Researcher: The target is a GCN5-related N-acetyltransferase from Methyloversatilis universalis: MPPQPLHIRPAIADDAADITRLVNTAYRPQAGEEGWTHESALIRGARTDPAAVAALIASSGDHAVLLTGLLDDALVACVRIEADADGAHIGMLAVTPARQTGGLGRQMLQAAEDWARTRFGATVALLTVIGERTELKAFYLRRGYRDCGRRLPYPADGRSGQPLRGTLDLHLLEKDLAERA

The starting binder is an antibody Fv: VH: EVQLVESGAEVKKPGASVKVSCKASGYTFTDYTMHWVRQAPGQRLEWMGWIKPYSGRTKYSQKFQDRVTITRDTSASTAYMELSSLRSEDTAIYYCARKEYFPSPNFFLPYSSTMAYWGQGTLVTVSS VL: QSALTQPASVSGSPGQSITISCTGTSSDKVSINKVSWFQQHPGKAPKLMLYDVSNRPSGVSSRFSGSKSGNTASLTISGLQAEDEADYYCSSVGSGTTKVFGGGTKLTVL

Structure prediction before any mutation:
């Protein structure tokens, strides 16, 4: 069967609870619900909360957007883009675990890169990945990202969960965006 | 520690070009974006552009994009800013500045970045 | 016109608190959530004092604090000291993923 078309739009305020559930399920699922993007072996606790997501949606504009992906009006994916002078930072890429084998992650990443290039005028996309998540890093490398050598500590403040090991490193990756825009 | 040492002061005539160098030490040069910022006497700081030394990719301020070229030599850990078709209003101190990444309470990104390390500045005087 | 507007000068006496404002304009679409503050003494390069509105890098005194309200970020210096006399610049991201600076504020310690 051909895949159903993914409908991508900016998040609205009413999406906050659904996006929160999506992100937490994708990154910190209960046992037995894991997709390939989860972090439960590395980090304890929720990835985000509804007030934080609502604040992200409210801060959207010429420098930031939270994109949602919908199938049959069901929210199944999201990604956040935030631009600064260095380029566009991409994060919170999440796909519901039940649908993570259908290429939705690649589609959402492409949509984020297109938005960054065409709407924000960015020439570089930037993202981080926990270094121990080698399969996720490989996914980004296959999408044209390069490891730029930067390593950042995962935050110790608990706002995105608590690392189960002492320290986790974030690997900074970057990609030159196409100049067709 | 991290040090950015810029080339010495320059005196130029209108219409000439100037190339300022910024030698980096104390870190892996290719890992960090380098910015160029200028400051005319008594005036605000003006962002001119950046280079990502790993790839050589640049971005320029719209004001300067027709006259500025930012380059680097990775083997020398040095960034360069060249400004052409100089005018008297280009008289300014030219700074290189390196990005740093800081922990951030922003739950979307666990880091923030801004220009944390600055060169000592290079005075360029444009006079006839 | 700067995309970030600062008062030209402020003054205070030793021991007092002072506040410097940095207001974005809607026409330049500046992000007030990403404001950094820089201190610049005469003849010296700028020094980073705050990032992301209110965060202090290591080595910056807790007398320096930041806040925001609406489209205005503020730098507050408490317990004002003679060495705080300097120019202060705010900075953020502007249209087309550019870096913008405010016009600067001269702080005089009386």
């Amino acid at each position: 069967m051909p895949p159903q078309p993914l409908h991508i739009r900016p998040a609205i305020a009413d999406d906050a609870a659904d996006i929160t559930r999506l992100v937490n399920t994708a990154y910190r699922p209960q046992a037995g619900e894991e997709g390939w993007t989860h972090e439960s072996a590395l980090i304890r606790g929720a990835r985000t909360d509804p007030a934080a997501v609502a604040a992200l949606i409210a801060s959207s504009g010429d420098h930031a957007v939270l994109l949602t992906g919908l199938l049959d009006d069901a929210l199944v994916a999201c990604v956040r883009i935030e631009a600064d002078a260095d380029g566009a930072h991409i994060g919170m890429l999440a796909v519901t675990p039940a649908r993570q084998t259908g290429g939705l992650g690649r589609q959402m990443l492409q949509a984020a890169e297109d938005w960054a290039r065409t709407r924000f005028g960015a020439t570089v996309a930037l993202l981080t990945v926990i270094g121990e998540r080698t399969e996720l890093k490989a996914f980004y490398l296959r999408r044209g990202y390069r490891d730029c050598g930067r390593r950042l500590p995962y935050p110790a403040d608990g706002r995105s969960g608590q690392p189960l090991r002492g320290t986790l490193d974030l690997h900074l990756l970057e990609k030159d965006l196409a100049e067709r825009a | 520690e991290v040090q950015l040492v810029e080339s010495g002061a320059e005196v130029k005539k209108p219409g000439a070009s100037v190339k300022v160098s910024c030698k980096a030490s104390g870190y892996t040069f290719t890992d960090y974006t380098m910015h160029w910022v200028r400051q005319a006497p008594g005036q605000r700081l003006e962002w001119m552009g950046w280079i990502k030394p790993y790839s050589g990719r640049t971005k320029y301020s719209q004001k300067f994009q027709d006259r500025v070229t930012i380059t680097r030599d990775t083997s020398a850990s040095t960034a360069y800013m060249e400004l052409s078709s100089l005018r008297s209003e280009d008289t300014a101190i030219y700074y290189c500045a390196r990005k740093e990444y800081f922990p951030s309470p922003n739950f979307f990104l666990p880091y923030s970045s801004t220009m944390a390390y600055w060169g000592q500045g290079t005075l360029v005087t444009v006079s006839s | 016109q700067s995309a970030l507007t600062q008062p030209a000068s402020v003054s205070g006496s030793p021991g007092q608190s002072i506040t410097i404002s940095c207001t974005g304009t809607s026409s330049d679409k500046v992000s007030i959530n990403k404001v950094s503050w820089f201190q610049q003494h005469p003849g010296k390069a700028p020094k980073l004092m705050l990032y992301d509105v209110s965060n202090r890098p290591s080595g910056v005194s807790s007398r320096f604090s930041g806040s925001k309200s609406g489209n205005t970020a503020s730098l507050t210096i408490s317990g004002l000291q003679a060495e705080d006399e300097a120019d202060y610049y705010c900075s953020s991201v502007g249209s087309g993923t550019t870096k913008v600076f405010g016009g600067g504020t001269k702080l005089t310690v009386l």

Where do they meet?

Modeller: Binder residues carry H: or L: for heavy or light chain, target residues have no prefix, and numbering is sequential along each chain. CDR-H3 stretches from helix residues Ala52 and Leu56, across strand residues Glu82 and His89, to Leu152 and Leu172. Charged and polar binder groups meet Asp84, Asp86 and Arg150, while the light chain touches His63 and Phe120. Every structure and every effect on binding here comes from computation, not experiment.

Researcher: What does H:p.Ser55Gln do in CDR-H2?

Modeller: Predicted affinity is about the same. Serine only grazes Asp176, and the longer glutamine brushes Arg146 too without forming a hydrogen bond. The starting design remains the current lead.

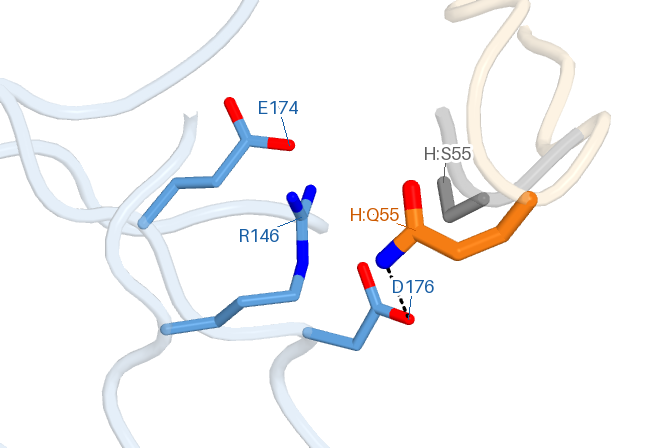
H:p.Ser55Gln near Arg146, Glu174 and Asp176, with the old side chain gray, the new one orange and target residues blue. Throughout, dashed lines are the polar contacts of just the one model drawn; the text counts only contacts that most of the models share.

Researcher: And H:p.Lys52Asp + H:p.Ser55Asn, in the same loop?

Modeller: The modelled interaction holds steady. H:Lys52 hydrogen-bonds to the Asp86 backbone and rests against Val124; aspartate loses both contacts and puts a negative charge near Glu174. H:Asn55, however, gains a hydrogen bond to Asp176. Gain and loss may cancel, but the bonds around Arg150 also rearrange, and the effects cannot be separated. Neither substitution is kept.

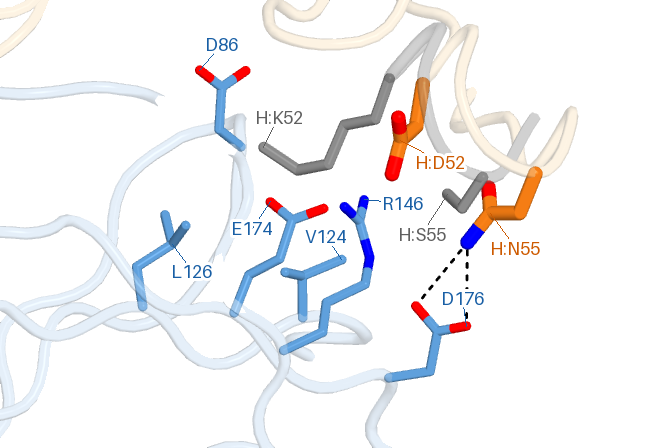
H:p.Lys52Asp + H:p.Ser55Asn with Asp86, Val124, Glu174 and Asp176.

Researcher: How does L:p.Gly94Arg fare in CDR-L3?

Modeller: It is expected to leave affinity much as it is. Arginine, like glycine, merely skims His63, so its long, charged side chain seems to find no partner. The current lead stands.

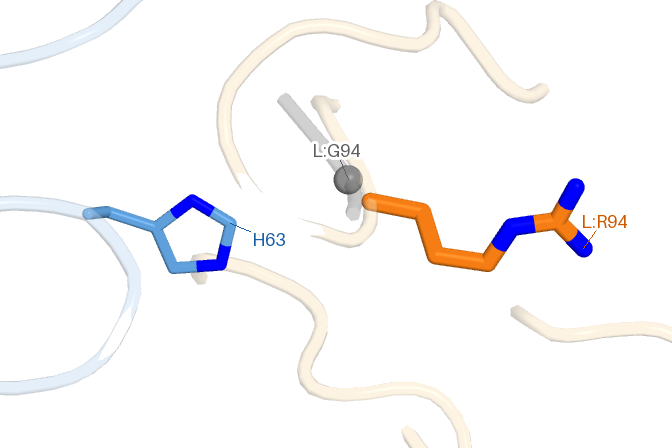
L:p.Gly94Arg beside His63.

Researcher: What about H:p.Tyr101Lys in CDR-H3?

Modeller: Predicted affinity is lower. The tyrosine ring lies against Arg150, Leu152 and Leu172. Lysine retains only Leu152 and brings a positive charge close to Arg150, so repulsion is a plausible cause. Elsewhere, hydrogen bonds from H:Pro105 to Arg159 and H:Tyr111 to His89 disappear. Tyrosine stays.

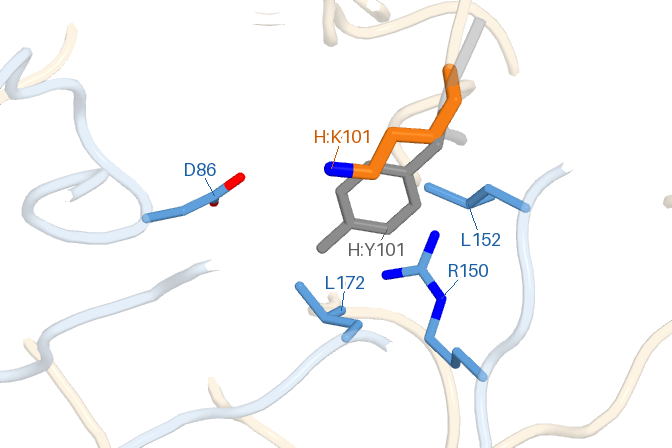
H:p.Tyr101Lys among Asp86, Arg150, Leu152 and Leu172.

Researcher: What happens with L:p.Lys99Asn in CDR-L3?

Modeller: The modelled interaction is essentially unchanged. Lysine leans on Ala85, which asparagine hardly reaches. Alanine offers no charge for lysine to pair with, so that contact may be worth little. The substitution is not adopted.

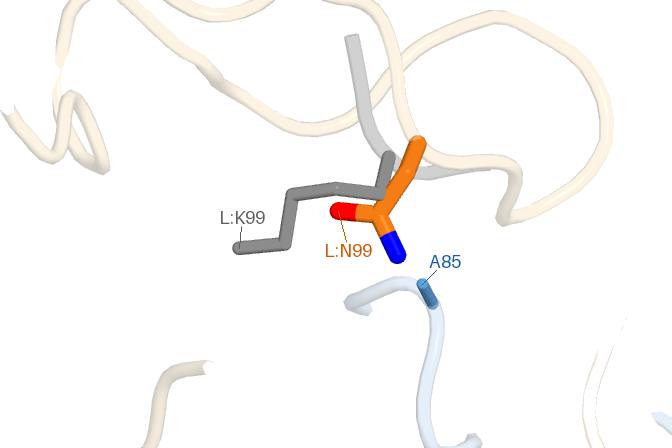
L:p.Lys99Asn next to Ala85.

Researcher: And H:p.Tyr101Asn, back in CDR-H3?

Modeller: Predicted affinity stays level, so the current lead is retained. Like lysine, asparagine keeps Leu152 and gives up Arg150 and Leu172, but it is neutral. The comparison suggests that the lysine design suffers more from positive charge beside Arg150 than from losing the ring. A new hydrogen bond between H:Ser113 and Asp86 may also compensate here.

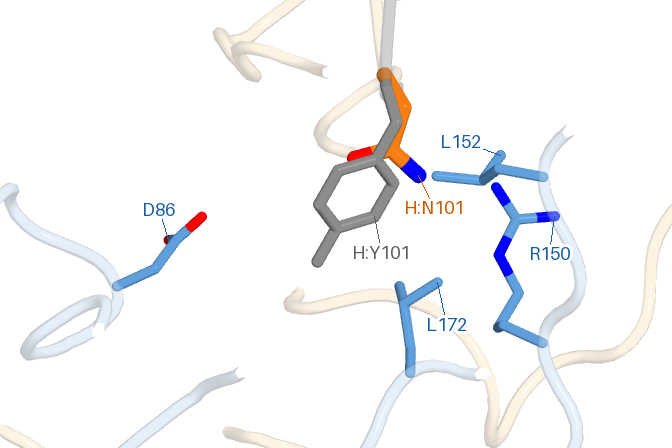
H:p.Tyr101Asn among Asp86, Arg150, Leu152 and Leu172.

Researcher: What does H:p.Asp31Glu do in CDR-H1?

Modeller: It is expected to enhance affinity. Aspartate sits at the fringe of the target loop containing Cys148, Gly149 and Arg150. Glutamate, one methylene longer, settles against Gly149 and Arg150. The charge is the same and no salt bridge appears, so extra reach is the likely benefit. This design becomes the current lead.

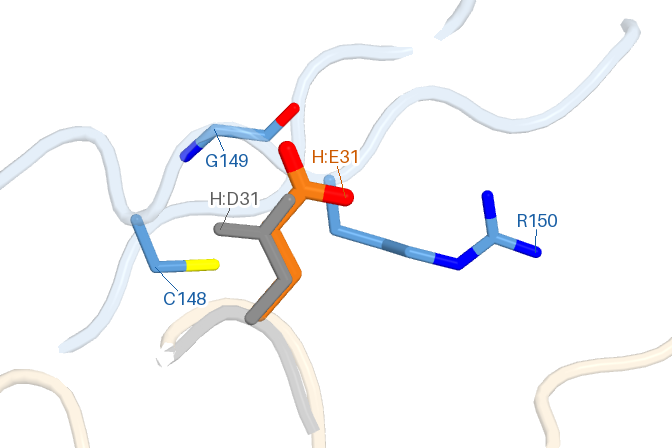
H:p.Asp31Glu alongside Cys148, Gly149 and Arg150.

Researcher: How about H:p.Lys99Arg + L:p.Ser31Asp, in CDR-H3 and CDR-L1?

Modeller: The modelled interaction gets stronger. H:Lys99 forms salt bridges with Asp84 and Asp86, whereas arginine pairs only with Asp86 in this design. L:Asp31 rests on His63, as serine does. Nearby, H:Thr33 gains a hydrogen bond to Asp86, although H:Ser113 loses one to Asp84. Arginine's broad guanidinium group may suit this acidic patch, but neither substitution can be credited alone. Both join H:Glu31 in the current lead.

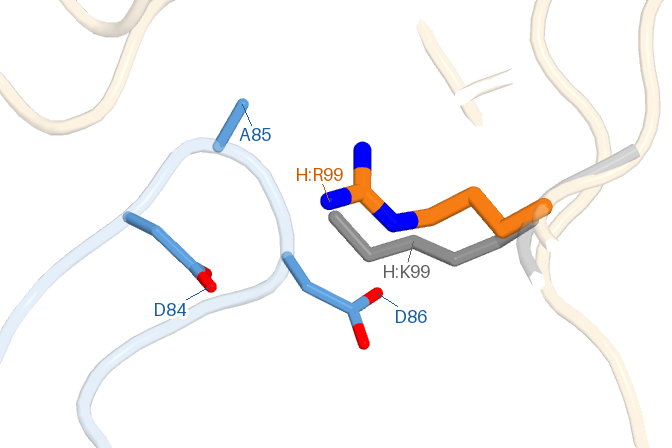
The H:p.Lys99Arg substitution with Asp84, Ala85 and Asp86.

Researcher: What comes of L:p.Lys99Ala in CDR-L3?

Modeller: Predicted affinity is higher, and alanine is carried forward. It gives up most of lysine's contact with Ala85, while salt bridges form from H:Arg99 to Asp84 and from L:Lys34 to Glu82, and H:Tyr111 meets Leu170. A small side chain may let its neighbours settle. Removing the charge is not a sufficient explanation, since asparagine brings no predicted gain, albeit in an earlier background.

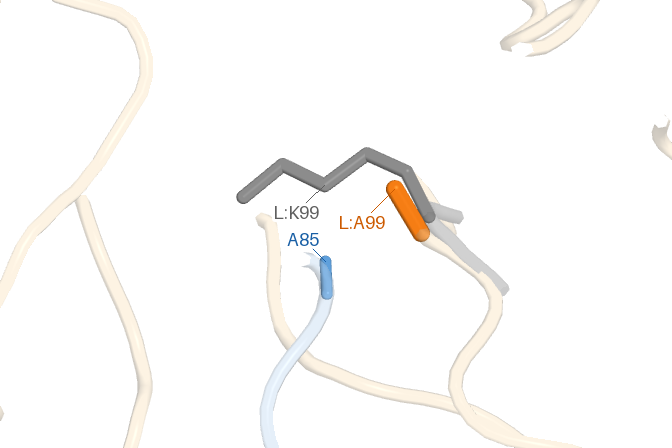
L:p.Lys99Ala next to Ala85.

Researcher: What about H:p.Tyr111Asp in CDR-H3?

Modeller: The modelled interaction is about as strong as before. In the current lead, tyrosine lies against Leu152, Pro153 and Leu170 and hydrogen-bonds to the Pro153 backbone. Aspartate instead hydrogen-bonds to His89 and touches Thr128, while H:Pro103 takes over Leu152 and Pro153. The loop apparently trades one set of contacts for another, and the substitution is left out.

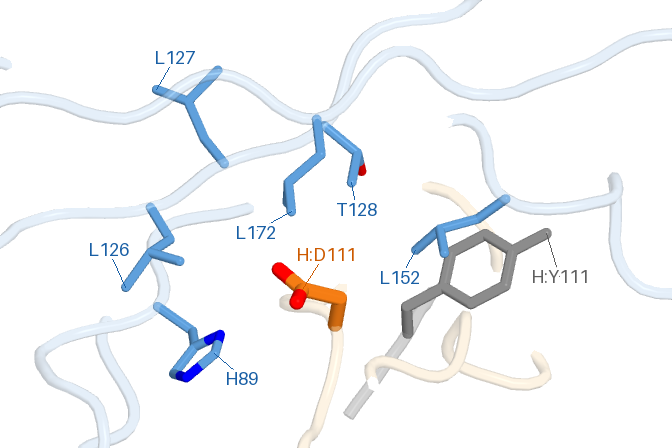
H:p.Tyr111Asp, with the old binder laid onto the new pose, near His89, Thr128, Leu152 and Leu172.

Researcher: And H:p.Glu31Ile in CDR-H1?

Modeller: No real change in affinity is expected. Isoleucine covers Gly149 and Arg150 just as glutamate does, supporting the idea that contact matters more than charge here. H:Arg99 loses its salt bridges in this model, with small packing gains elsewhere. The current lead keeps glutamate.

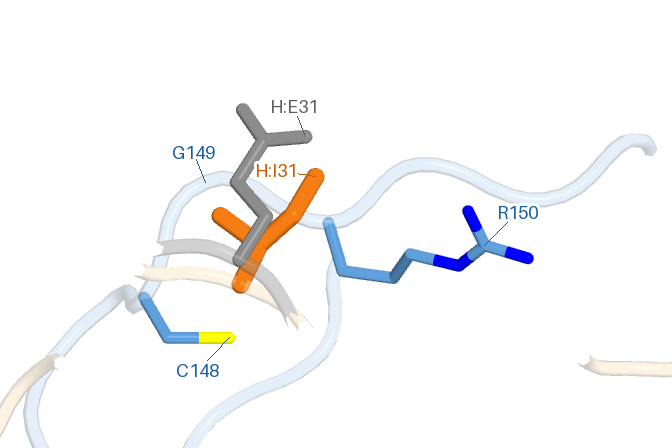
H:p.Glu31Ile alongside Cys148, Gly149 and Arg150.

Researcher: How does H:p.Pro110Asn + H:p.Ser113Tyr fare in CDR-H3?

Modeller: The pair is expected to reduce affinity. Asparagine preserves proline's contact with Pro155, and tyrosine reaches His89 where serine only grazes Asp84 and Asp86. Yet H:Lys52 loses its salt bridge to Asp86, H:Ser55 its hydrogen bond to Glu174, and H:Leu109 its contact with Glu82. Losing proline's rigidity or adding a bulky ring could unsettle the loop, but the cause remains open. Both are discarded.

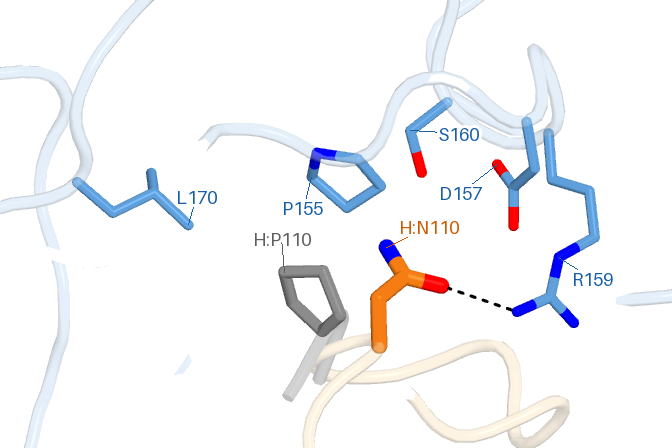
The H:p.Pro110Asn substitution near Pro155, Arg159, Ser160 and Leu170.

Researcher: What does L:p.Thr98Ile do in CDR-L3?

Modeller: Predicted affinity hardly moves. Both side chains lie at the margin of Ala85, so the added hydrophobic surface probably has little to bury against. Threonine stays.

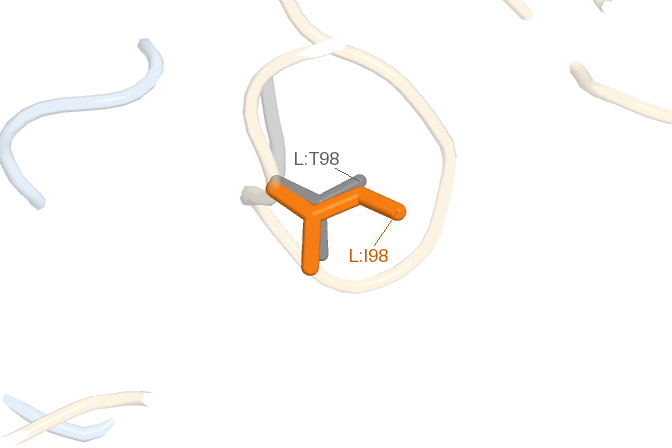
L:p.Thr98Ile, with no target residue close enough to be drawn.

Researcher: And H:p.Phe107Glu in CDR-H3?

Modeller: The modelled interaction is little altered. Phenylalanine nestles against Thr48, Ala52, Leu56 and Met92, with backbone hydrogen bonds to Arg47 and Ser160. Glutamate keeps the Arg47 bond and Ala52 contact and reaches Arg159, but sheds the rest and approaches the like-charged Asp49. The contacts do not explain why this costs so little. The current lead is unchanged.

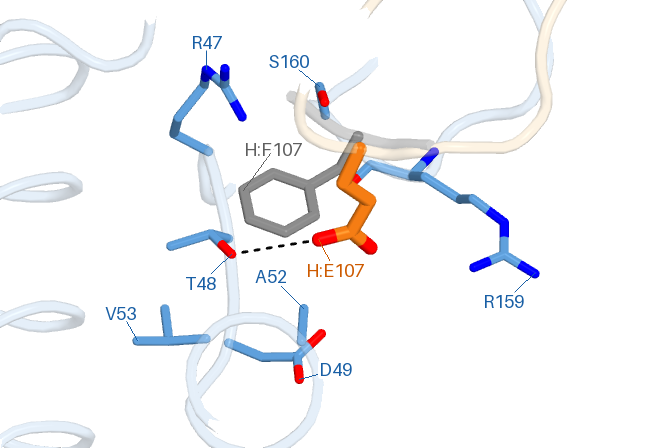
H:p.Phe107Glu with Arg47, Thr48, Asp49, Ala52, Arg159 and Ser160.

Researcher: Which design is best overall?

Modeller: The one carrying H:p.Asp31Glu + H:p.Lys99Arg + L:p.Ser31Asp + L:p.Lys99Ala. Its predicted affinity is far higher than the starting design's, and its interface is modelled with confidence.

Its sequence is: VH: EVQLVESGAEVKKPGASVKVSCKASGYTFTEYTMHWVRQAPGQRLEWMGWIKPYSGRTKYSQKFQDRVTITRDTSASTAYMELSSLRSEDTAIYYCARREYFPSPNFFLPYSSTMAYWGQGTLVTVSS VL: QSALTQPASVSGSPGQSITISCTGTSSDKVDINKVSWFQQHPGKAPKLMLYDVSNRPSGVSSRFSGSKSGNTASLTISGLQAEDEADYYCSSVGSGTTAVFGGGTKLTVL

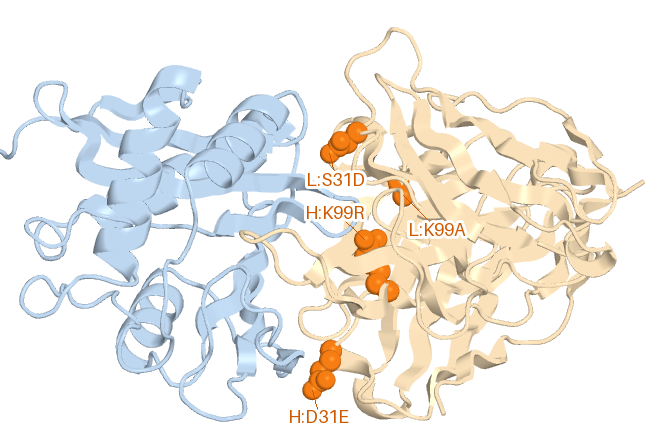
The whole final complex, with the target pale blue, the binder pale orange and side chains that differ from the start as orange spheres.

Researcher: So what does this target want from a binder?

Modeller: The predictions favor positive and hydrogen-bonding groups around Asp84 and Asp86, supplied by H:Arg99, H:Lys52 and H:Thr33, with H:Arg57 facing Asp176 and L:Lys34 facing Glu82. Arginine at H:99 is supported only together with L:Asp31, which rests on His63. Around Arg150, they favor acidic or neutral neighbours: H:Tyr32, H:Glu100, H:Tyr101 and a side chain at H:31 that packs against Gly149 and Arg150, as glutamate and isoleucine do. At L:99, small alanine is preferred.

The stretch from H:Phe107 to H:Tyr111 supplies much of the nonpolar packing, from Leu56 and Met92 to Leu152 and Pro155, although the rings at H:101, H:107 and H:111 can each be replaced with little predicted cost. The models argue against positive charge at H:101 and against combining asparagine at H:110 with tyrosine at H:113. Larger side chains that still only skim the target, as at H:55, L:94 and L:98, bring no predicted benefit.